# Nanobody variants at a strand-and-loop surface of Gar1

A protein surface that mixes charged side chains with glycines and small nonpolar groups poses a chemical problem: a binder must bury the nonpolar parts without stripping water from polar groups it cannot satisfy. The site studied here was such a surface, on the H/ACA RNA-protein complex protein Gar1 from an unclassified Candidatus Bathyarchaeota. The binder was a 114-residue nanobody. All structures and changes in binding came from a computational assessment of predicted interfaces, and none was measured.

Target sequence, possibly a single domain: MRRSDGFLYPCSITGDNLNRIGRVLHISPSGKAVLKAETVPRIGDTVLNGKGRVVGRVFDILGPVDSPYVEVEVESKRKIVGRLLYVSPKPKNLKRKVKRRKPR

Starting nanobody: QVQLVESGGGLVQAGGSLRLSCAASGSSLRIYQMGWYRQAPGKQRELVAAIFVLGETEYADSVKGRFTLSRDNAKNTVYLQMNSLKPEDTAVYYCNVKNSRSYWGQGTQVTVSS

Predicted structure:
Amino acid sequence: MRRSDGFLYPCSITGDNLNRIGRVLHISPSGKAVLKAETVPRIGDTVLNGKGRVVGRVFDILGPVDSPYVEVEVESKRKIVGRLLYVSPKPKNLKRKVKRRKPR
Amino acid sequence: QVQLVESGGGLVQAGGSLRLSCAASGSSLRIYQMGWYRQAPGKQRELVAAIFVLGETEYADSVKGRFTLSRDNAKNTVYLQMNSLKPEDTAVYYCNVKNSRSYWGQGTQVTVSS
Repeated sequence: MRRSDGFLYPCSITGDNLNRIGRVLHISPSGKAVLKAETVPRIGDTVLNGKGRVVGRVFDILGPVDSPYVEVEVESKRKIVGRLLYVSPKPKNLKRKVKRRKPR
Repeated sequence: QVQLVESGGGLVQAGGSLRLSCAASGSSLRIYQMGWYRQAPGKQRELVAAIFVLGETEYADSVKGRFTLSRDNAKNTVYLQMNSLKPEDTAVYYCNVKNSRSYWGQGTQVTVSS
């Protein structure tokens, strides 16, 4: 499934890869991390760093439709500017467990 | 909604070992950050160990080399193996599961006597 976003961004190679949101440009006056969206997330989505650590959640989507920006409410502002941030995989409907989830 | 059940705490002598377990229900934990925090009387809660969504781990300096975090995704369970326990490890230990929200267990007491 992909809708996509495949025009610019998504490089999901497996079901376990993270979707990149973009790089943090600056901290807003309200204390949110501001990113130019490479992939547009949903408000409330869990935001991770490249190690998969939870760093916050999507607070708002701003700007022109063809060039949106994302505000992320971050747990810490320390060293966040310039970092790439990602959207956590969303919990889908719970599926029965299978031995192989990925095709080969 | 995620529900968490901790177990494995108790009384142990210094130098001993315990294994804590945290079983989760309500959602698959594969996509969550999971970990253990502890709180001693009169102190603030502190991180002990975490495993991130992609499987990397982080430990508090005070427990490195003594505690090992592991995860069994098939059982929706995270474990904390605590070796070489010291009296300063005495605390209530809380399981934490995190995405945009944090979910906490009720805590399990660990008491290390000299």

Numbering is sequential along each chain rather than by an antibody scheme. Target residues are always labelled as such, and all others belong to the nanobody. Each variant was built on, and compared with, the current lead, the best design up to that point.

In the starting model, the nanobody's CDR2 loop lay against target K51, G52 and R53. CDR1 reached target V54, P89 and P91, while CDR3 met target T46 and R57 and used K98 to form a salt bridge with target E75.

## 1. Q33I/F52Q/L54E

In CDR1, Q33 hydrogen-bonded to the backbone of target V54. In CDR2, F52 rested on target K51, G52 and R53, and L54 touched target L18. The variant underperformed in silico and had no reliable binding pose. Losing a hydrogen-bonding side chain and making two nonpolar residues polar could each have contributed.

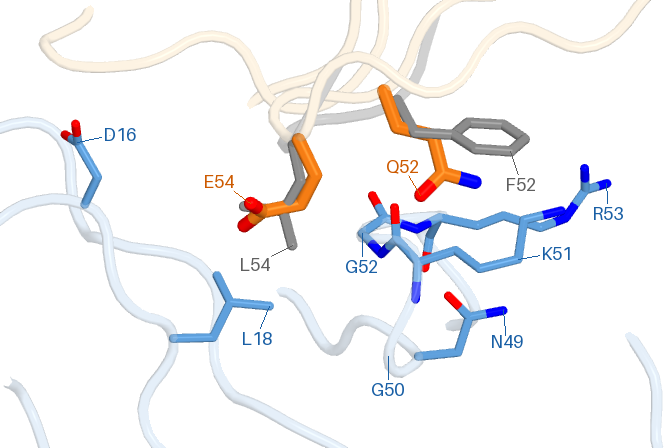
F52Q and L54E near target L18, K51, G52 and R53, with old side chains in gray, new ones in orange and target residues in blue. Only one of the repeated predictions is pictured each time, with dashes for its possible hydrogen bonds; the text goes by what most predictions agree on, which may be fewer bonds.

## 2. F52L/N99T

This variant replaced the ring lying over target K51 to R53 with leucine, and changed N99, which contacted target T46 from CDR3, to threonine. The calculation disfavored the pair and could not place the binder with confidence. Leucine may cover a glycine-containing loop less well than a flat ring does, although N99T could equally have been responsible.

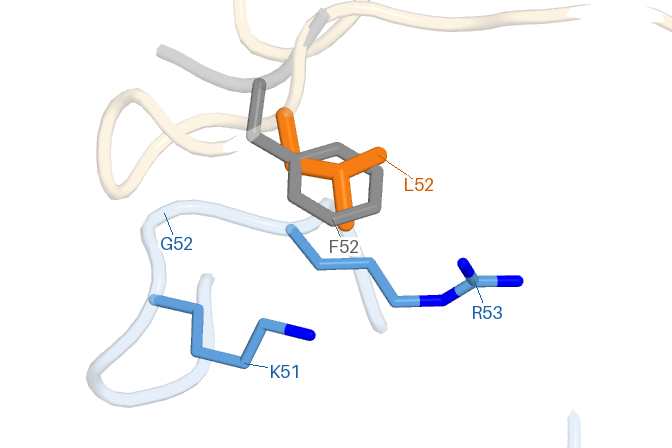
F52L beside target K51, G52 and R53.

## 3. S28D/F52Y/L54F

S28 in CDR1 only grazed target L94, F52 covered target K51 to R53, and L54 lay against target L18. The combination was predicted to be strongly advantageous and became the current lead.

The pose shifted. Y52 kept the contacts of the phenylalanine, while F54 spread across target I13, T14, G15, L48, G50, K51 and G52. D28 made no lasting contact, and a salt bridge between E58 and target R53 was lost. Glycines leave backbone exposed for a ring to lie on, so the broader footprint of F54 is a plausible source of the gain, but no mutation was tested alone.

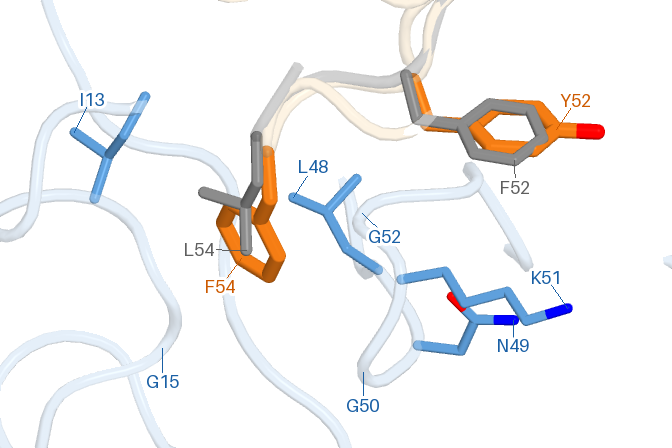
L54F and F52Y with target I13, G15, L48 and G50 to G52.

## 4. G55E

G55, next to the new phenylalanine in CDR2, made only glancing contact with target Y9. Glutamate here was predicted to be severely damaging, and no dependable pose emerged. Glycine can adopt backbone angles that strain other residues, and the loop may have needed that freedom.

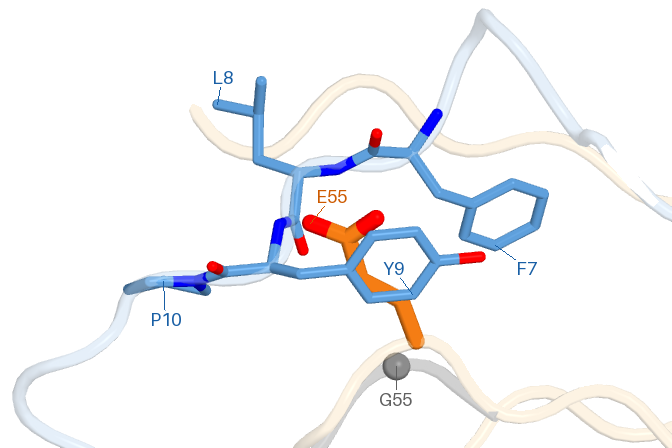
G55E near target F7, L8, Y9 and P10.

## 5. G55L

The same glycine, at the fringe of target Y9, was changed to nonpolar leucine. This variant also underperformed by a wide margin in silico, without a credible pose. Similar results for a charged and a nonpolar side chain pointed to backbone geometry or lack of room as the likely constraint.

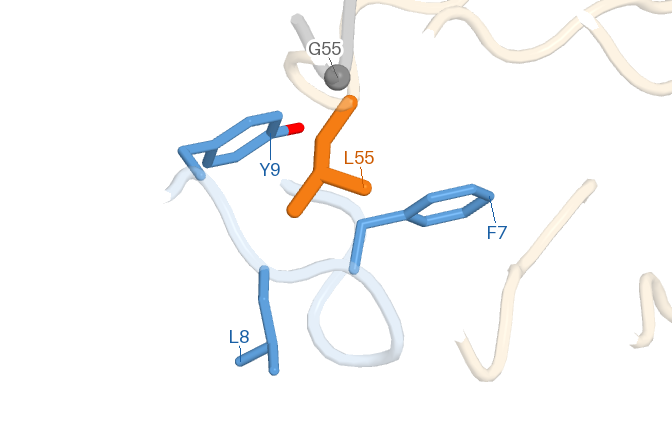
G55L near target F7, L8 and Y9.

## 6. I31P

I31 in CDR1 formed a backbone hydrogen bond to target S88 and leaned on target P89 and P91. Proline was strongly disfavored by the calculation, which left the pose uncertain. Its ring restricts the backbone and may have suited this particular lead poorly, but no contacts were available to test that idea.

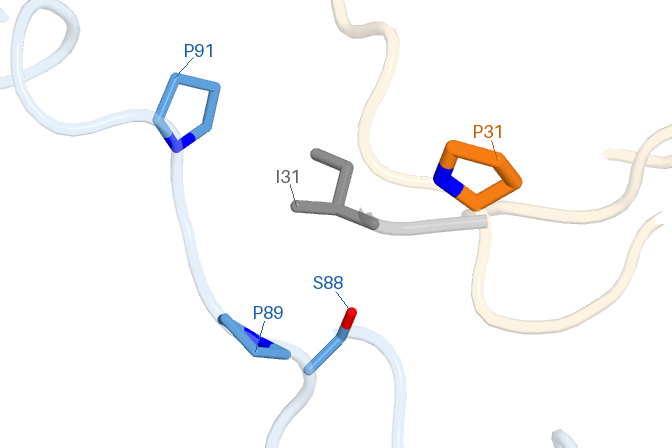
I31P beside target S88, P89 and P91.

## 7. Q33N/Y52W/V53S

Q33 touched target V54 and hydrogen-bonded to its backbone, and Y52 covered target K51 to R53. V53 sat against target L48 and G52, sharing a backbone-to-backbone hydrogen bond with the latter. Together the mutations were predicted to be highly damaging, with no well-defined complex. A shorter amide, a bulkier ring and a polar replacement for valine each could have disturbed the center of the interface.

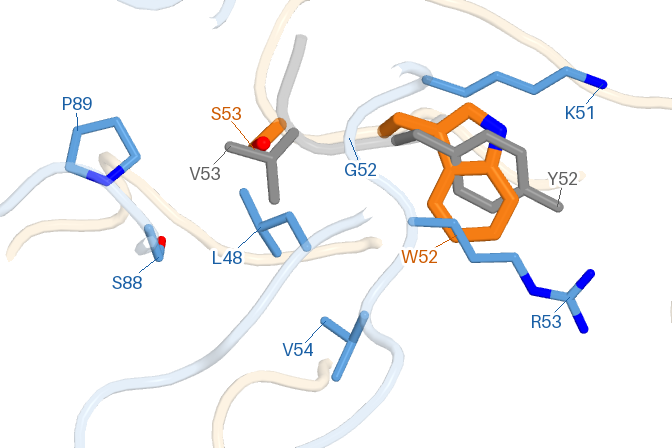
V53S and Y52W with target L48, K51 to V54, and P89.

## 8. V53S/F54P

Both V53 and F54 contacted target L48 and G52, with F54 extending to target I13 to G15. The variant fell far below the current lead in silico and could not be positioned reliably. The pair removed much of the nonpolar surface of CDR2, and proline may also have distorted the loop.

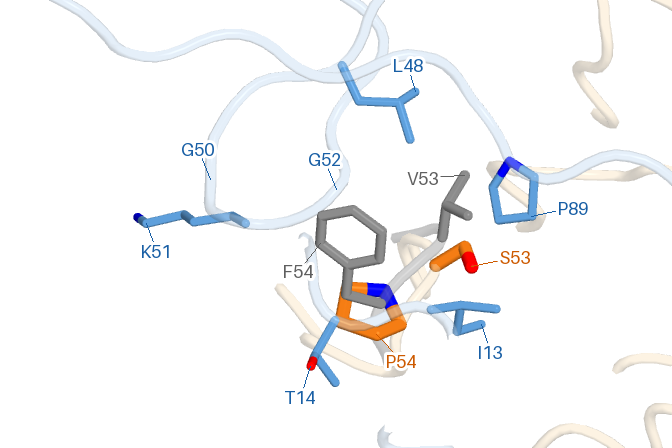
F54P and V53S with target I13, T14, L48 and G50 to G52.

## 9. Y52G/V53R

Glycine replaced the ring over target K51 to R53, and arginine replaced the valine against target L48 and G52. The calculation heavily disfavored this variant and gave no trustworthy pose. Likely costs included the lost ring and a long, charged side chain in a nonpolar spot.

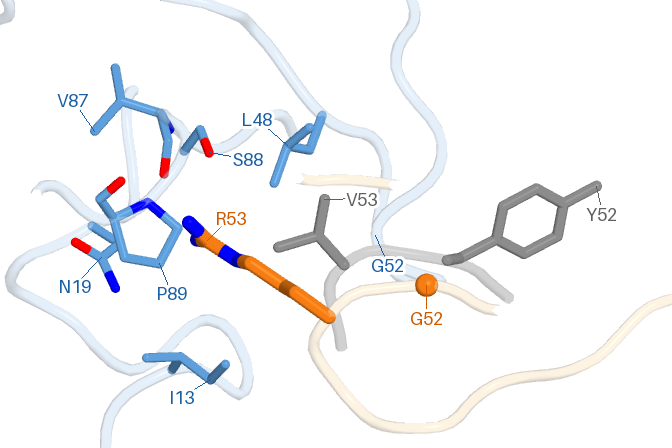
V53R and Y52G near target L48, G52, S88 and P89.

## 10. S100Y

S100 in CDR3 made a backbone hydrogen bond to target T46 and touched target R57. Tyrosine outperformed serine in silico, and the variant became the current lead. Y100 still lay against target R57, although the hydrogen bond was not evident in this model. An aromatic ring offers arginine a broad surface for packing and cation–π interaction, which may explain the gain from this single mutation.

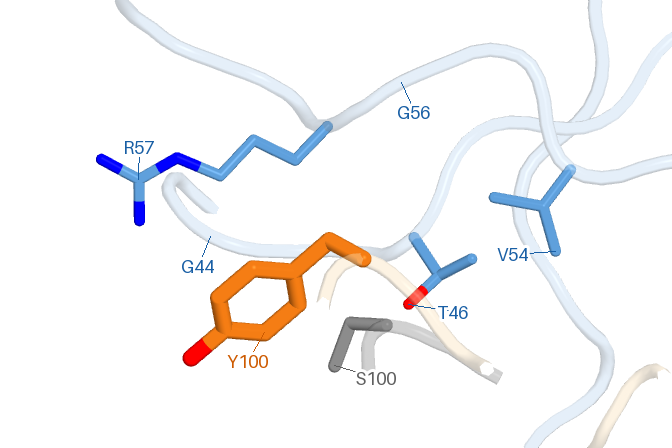
S100Y with target G44, T46, V54, G56 and R57.

## 11. I31P/G55E

In the current lead, I31 kept its backbone hydrogen bond to target S88 and its contact with target P91, while G55 had no persistent partner. The double mutation was predicted to be very damaging. The binder shifted, leaving P31 just brushing target Y9 and P89, and E55 just brushing target P10. The hydrogen bond to target S88 was gone. Both mutations had been disfavored separately in the previous lead, so neither could be singled out.

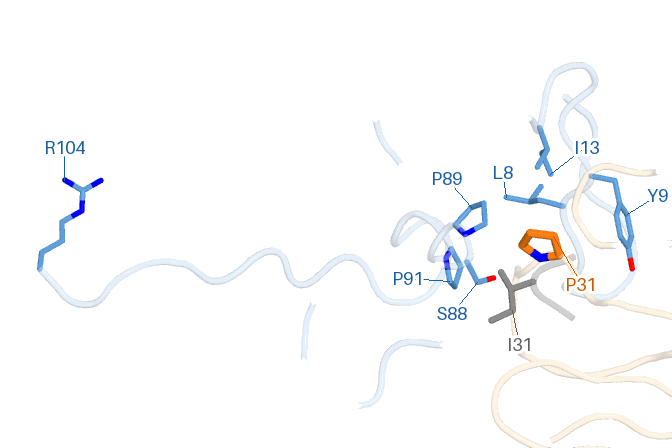
I31P with target Y9, S88, P89 and P91.

## 12. R30F/Y32N/Y100G

R30 and Y32 in CDR1 had no regular contact with the target, whereas Y100 rested on target R57. This variant underperformed markedly in silico, and its pose was unresolved. A penalty for removing the ring would agree with variant 10, though the other mutations may also have altered the shape of CDR1.

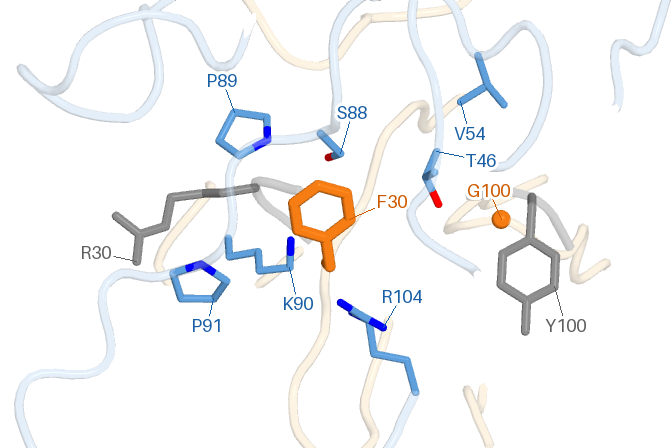
R30F and Y100G near target T46, V54 and S88 to P91.

## 13. I31P

Proline was introduced alone, now in the lead carrying Y100, in place of the isoleucine that met target S88 and P91. It was predicted to be tolerated, ranking about level with the current lead, which was retained.

In a shifted pose, P31 kept the backbone hydrogen bond to target S88 and contacted target P89 and P91, and Y32 also reached target P91. Proline has no amide hydrogen, so the bond presumably used its carbonyl. The contrast with variant 6 suggested dependence on the surrounding sequence or uncertainty in the prediction.

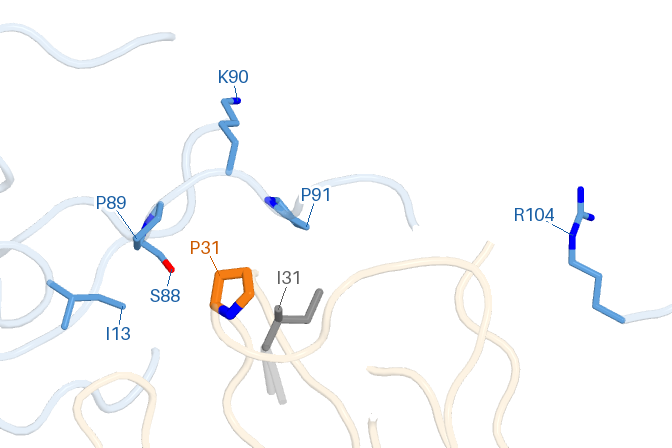
I31P with target S88, P89, K90 and P91.

## 14. V53Y/F54Y/Y103N

V53 contacted target L48, G52 and P89, and F54 now lay on target P10, L48, K51 and G52. Y103 in CDR3 had no stable target contact. The calculation strongly disfavored the triple mutation and did not settle on a pose. Tyrosine may have been too large for the valine's space, but the added hydroxyl at position 54 and the ring lost at 103 were also possible causes.

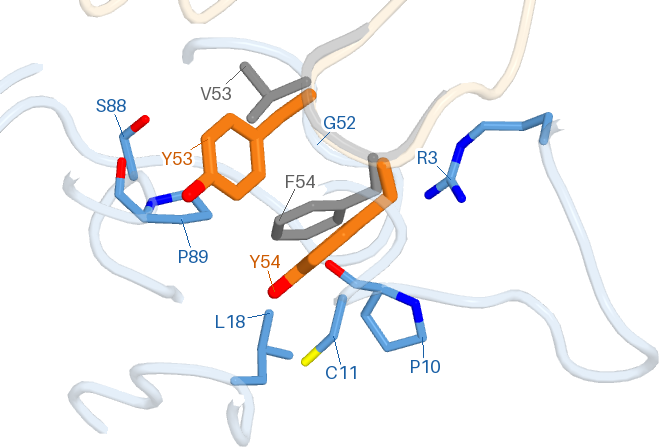
F54Y and V53Y near target P10, L18, G52 and P89.

## 15. G26A/I31P

G26 in CDR1 made no sustained contact with the target, while I31 engaged target S88 and P91. The pair was predicted to be severely damaging and yielded no convincing pose. Because I31P alone had been tolerated in this lead, the result implicated G26A or the combination, perhaps through excessive stiffening of CDR1.

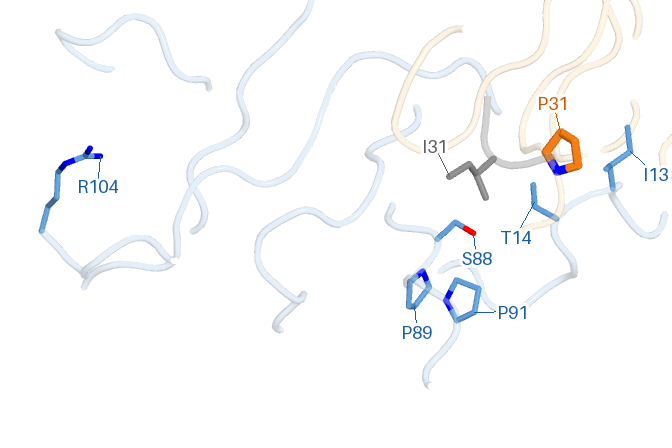
I31P near target S88, P89 and P91.

## 16. M34A/N99D

M34, at the end of CDR1, had no consistent target contact, and N99 lay against target T46. This variant was favored by the calculation and became the current lead. D99 still touched target T46 and A34 remained off the interface, so the contacts did not explain the gain. Added negative charge may have suited the lysine- and arginine-rich target, or alanine may have let the loops settle differently.

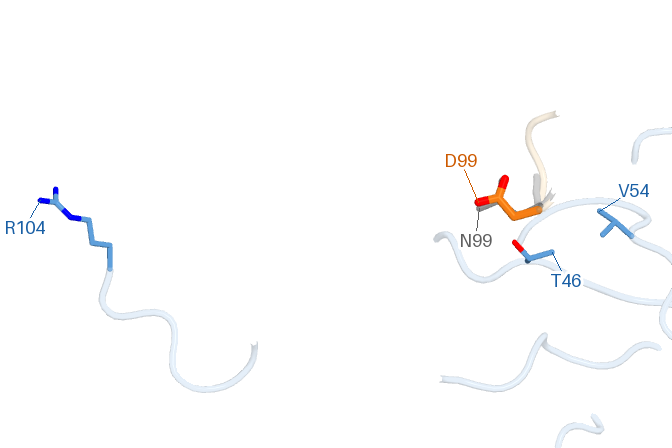
N99D with target T46, V54 and R104.

## 17. V53S

V53 nestled against target L48, G52 and P89, with its backbone hydrogen-bonded to that of target G52. Serine alone underperformed greatly in silico.

S53 retained the backbone bond and added another hydrogen bond to target G52, but lost target L48 and P89. As the pose shifted, I31 no longer packed against target P91, nor Q33 against target V54, while framework R71 reached target F7. The extra hydrogen bond apparently could not replace the nonpolar contacts of valine. This mutation may therefore also have contributed to the results for variants 7 and 8.

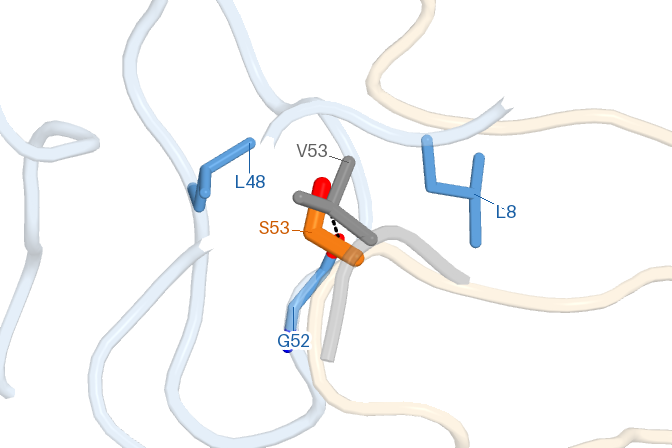
V53S with target L8, L48 and G52.

## 18. Y52F/Y100R

Y52 covered target K51 to R53. Y100 rested on target R57 and, in this lead, made a backbone hydrogen bond to target T46. The calculation disfavored the pair. F52 and R100 preserved those contacts, and R100 added a hydrogen bond to the backbone of target G44, so lost contacts did not account for the decline. Repulsion between R100 and target R57 was one possibility, and loss of the hydroxyl at position 52 another.

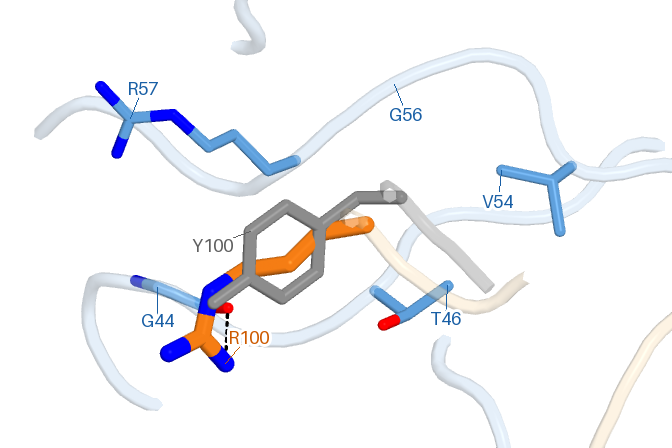
Y100R with target G44, T46, V54, G56 and R57.

## The best design and the preferences of the site

Variant 16 was the best design, carrying S28D/M34A/F52Y/L54F/N99D/S100Y. It far outperformed the starting nanobody in silico, and its interface was predicted with confidence.

Final sequence: QVQLVESGGGLVQAGGSLRLSCAASGSDLRIYQAGWYRQAPGKQRELVAAIYVFGETEYADSVKGRFTLSRDNAKNTVYLQMNSLKPEDTAVYYCNVKDYRSYWGQGTQVTVSS

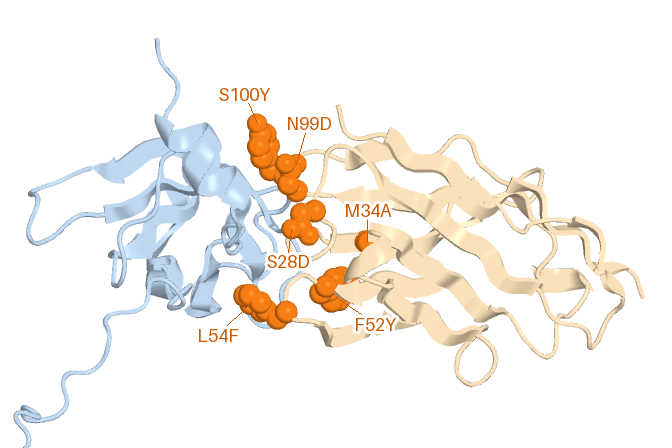
The final complex, with the target in pale blue, the nanobody in pale orange and side chains that differ from the start as orange spheres.

The predictions favored a CDR2 with two aromatic rings flanking a compact nonpolar residue. Y52 covered target K51 to R53, and V53 fitted against target L48 and P89 while pairing its backbone with target G52. F54 consistently met target L48 and G52, though its other partners varied, ending as target Y86 and P89. In CDR3, the predictions favored tyrosine at position 100 against target R57, with aspartate at 99 supported only jointly with M34A. The single mutations gave the clearest evidence, supporting V53, G55 and Y100.

Around this core, I31 met target S88 and P91, Q33 bonded to the backbone of target V54, E56 touched target K51, and K98 paired with target E75. The last three were never varied alone, so their importance was untested.

The predictions argued against replacing G55, making position 53 polar, or relying on proline at position 31, which was neutral at best. Variants that removed the ring at 52, 54 or 100 were all disfavored, though each carried other mutations. Overall, the calculation favored aromatic and nonpolar cover of this surface, and extra hydrogen bonds did not rescue variants that gave it up.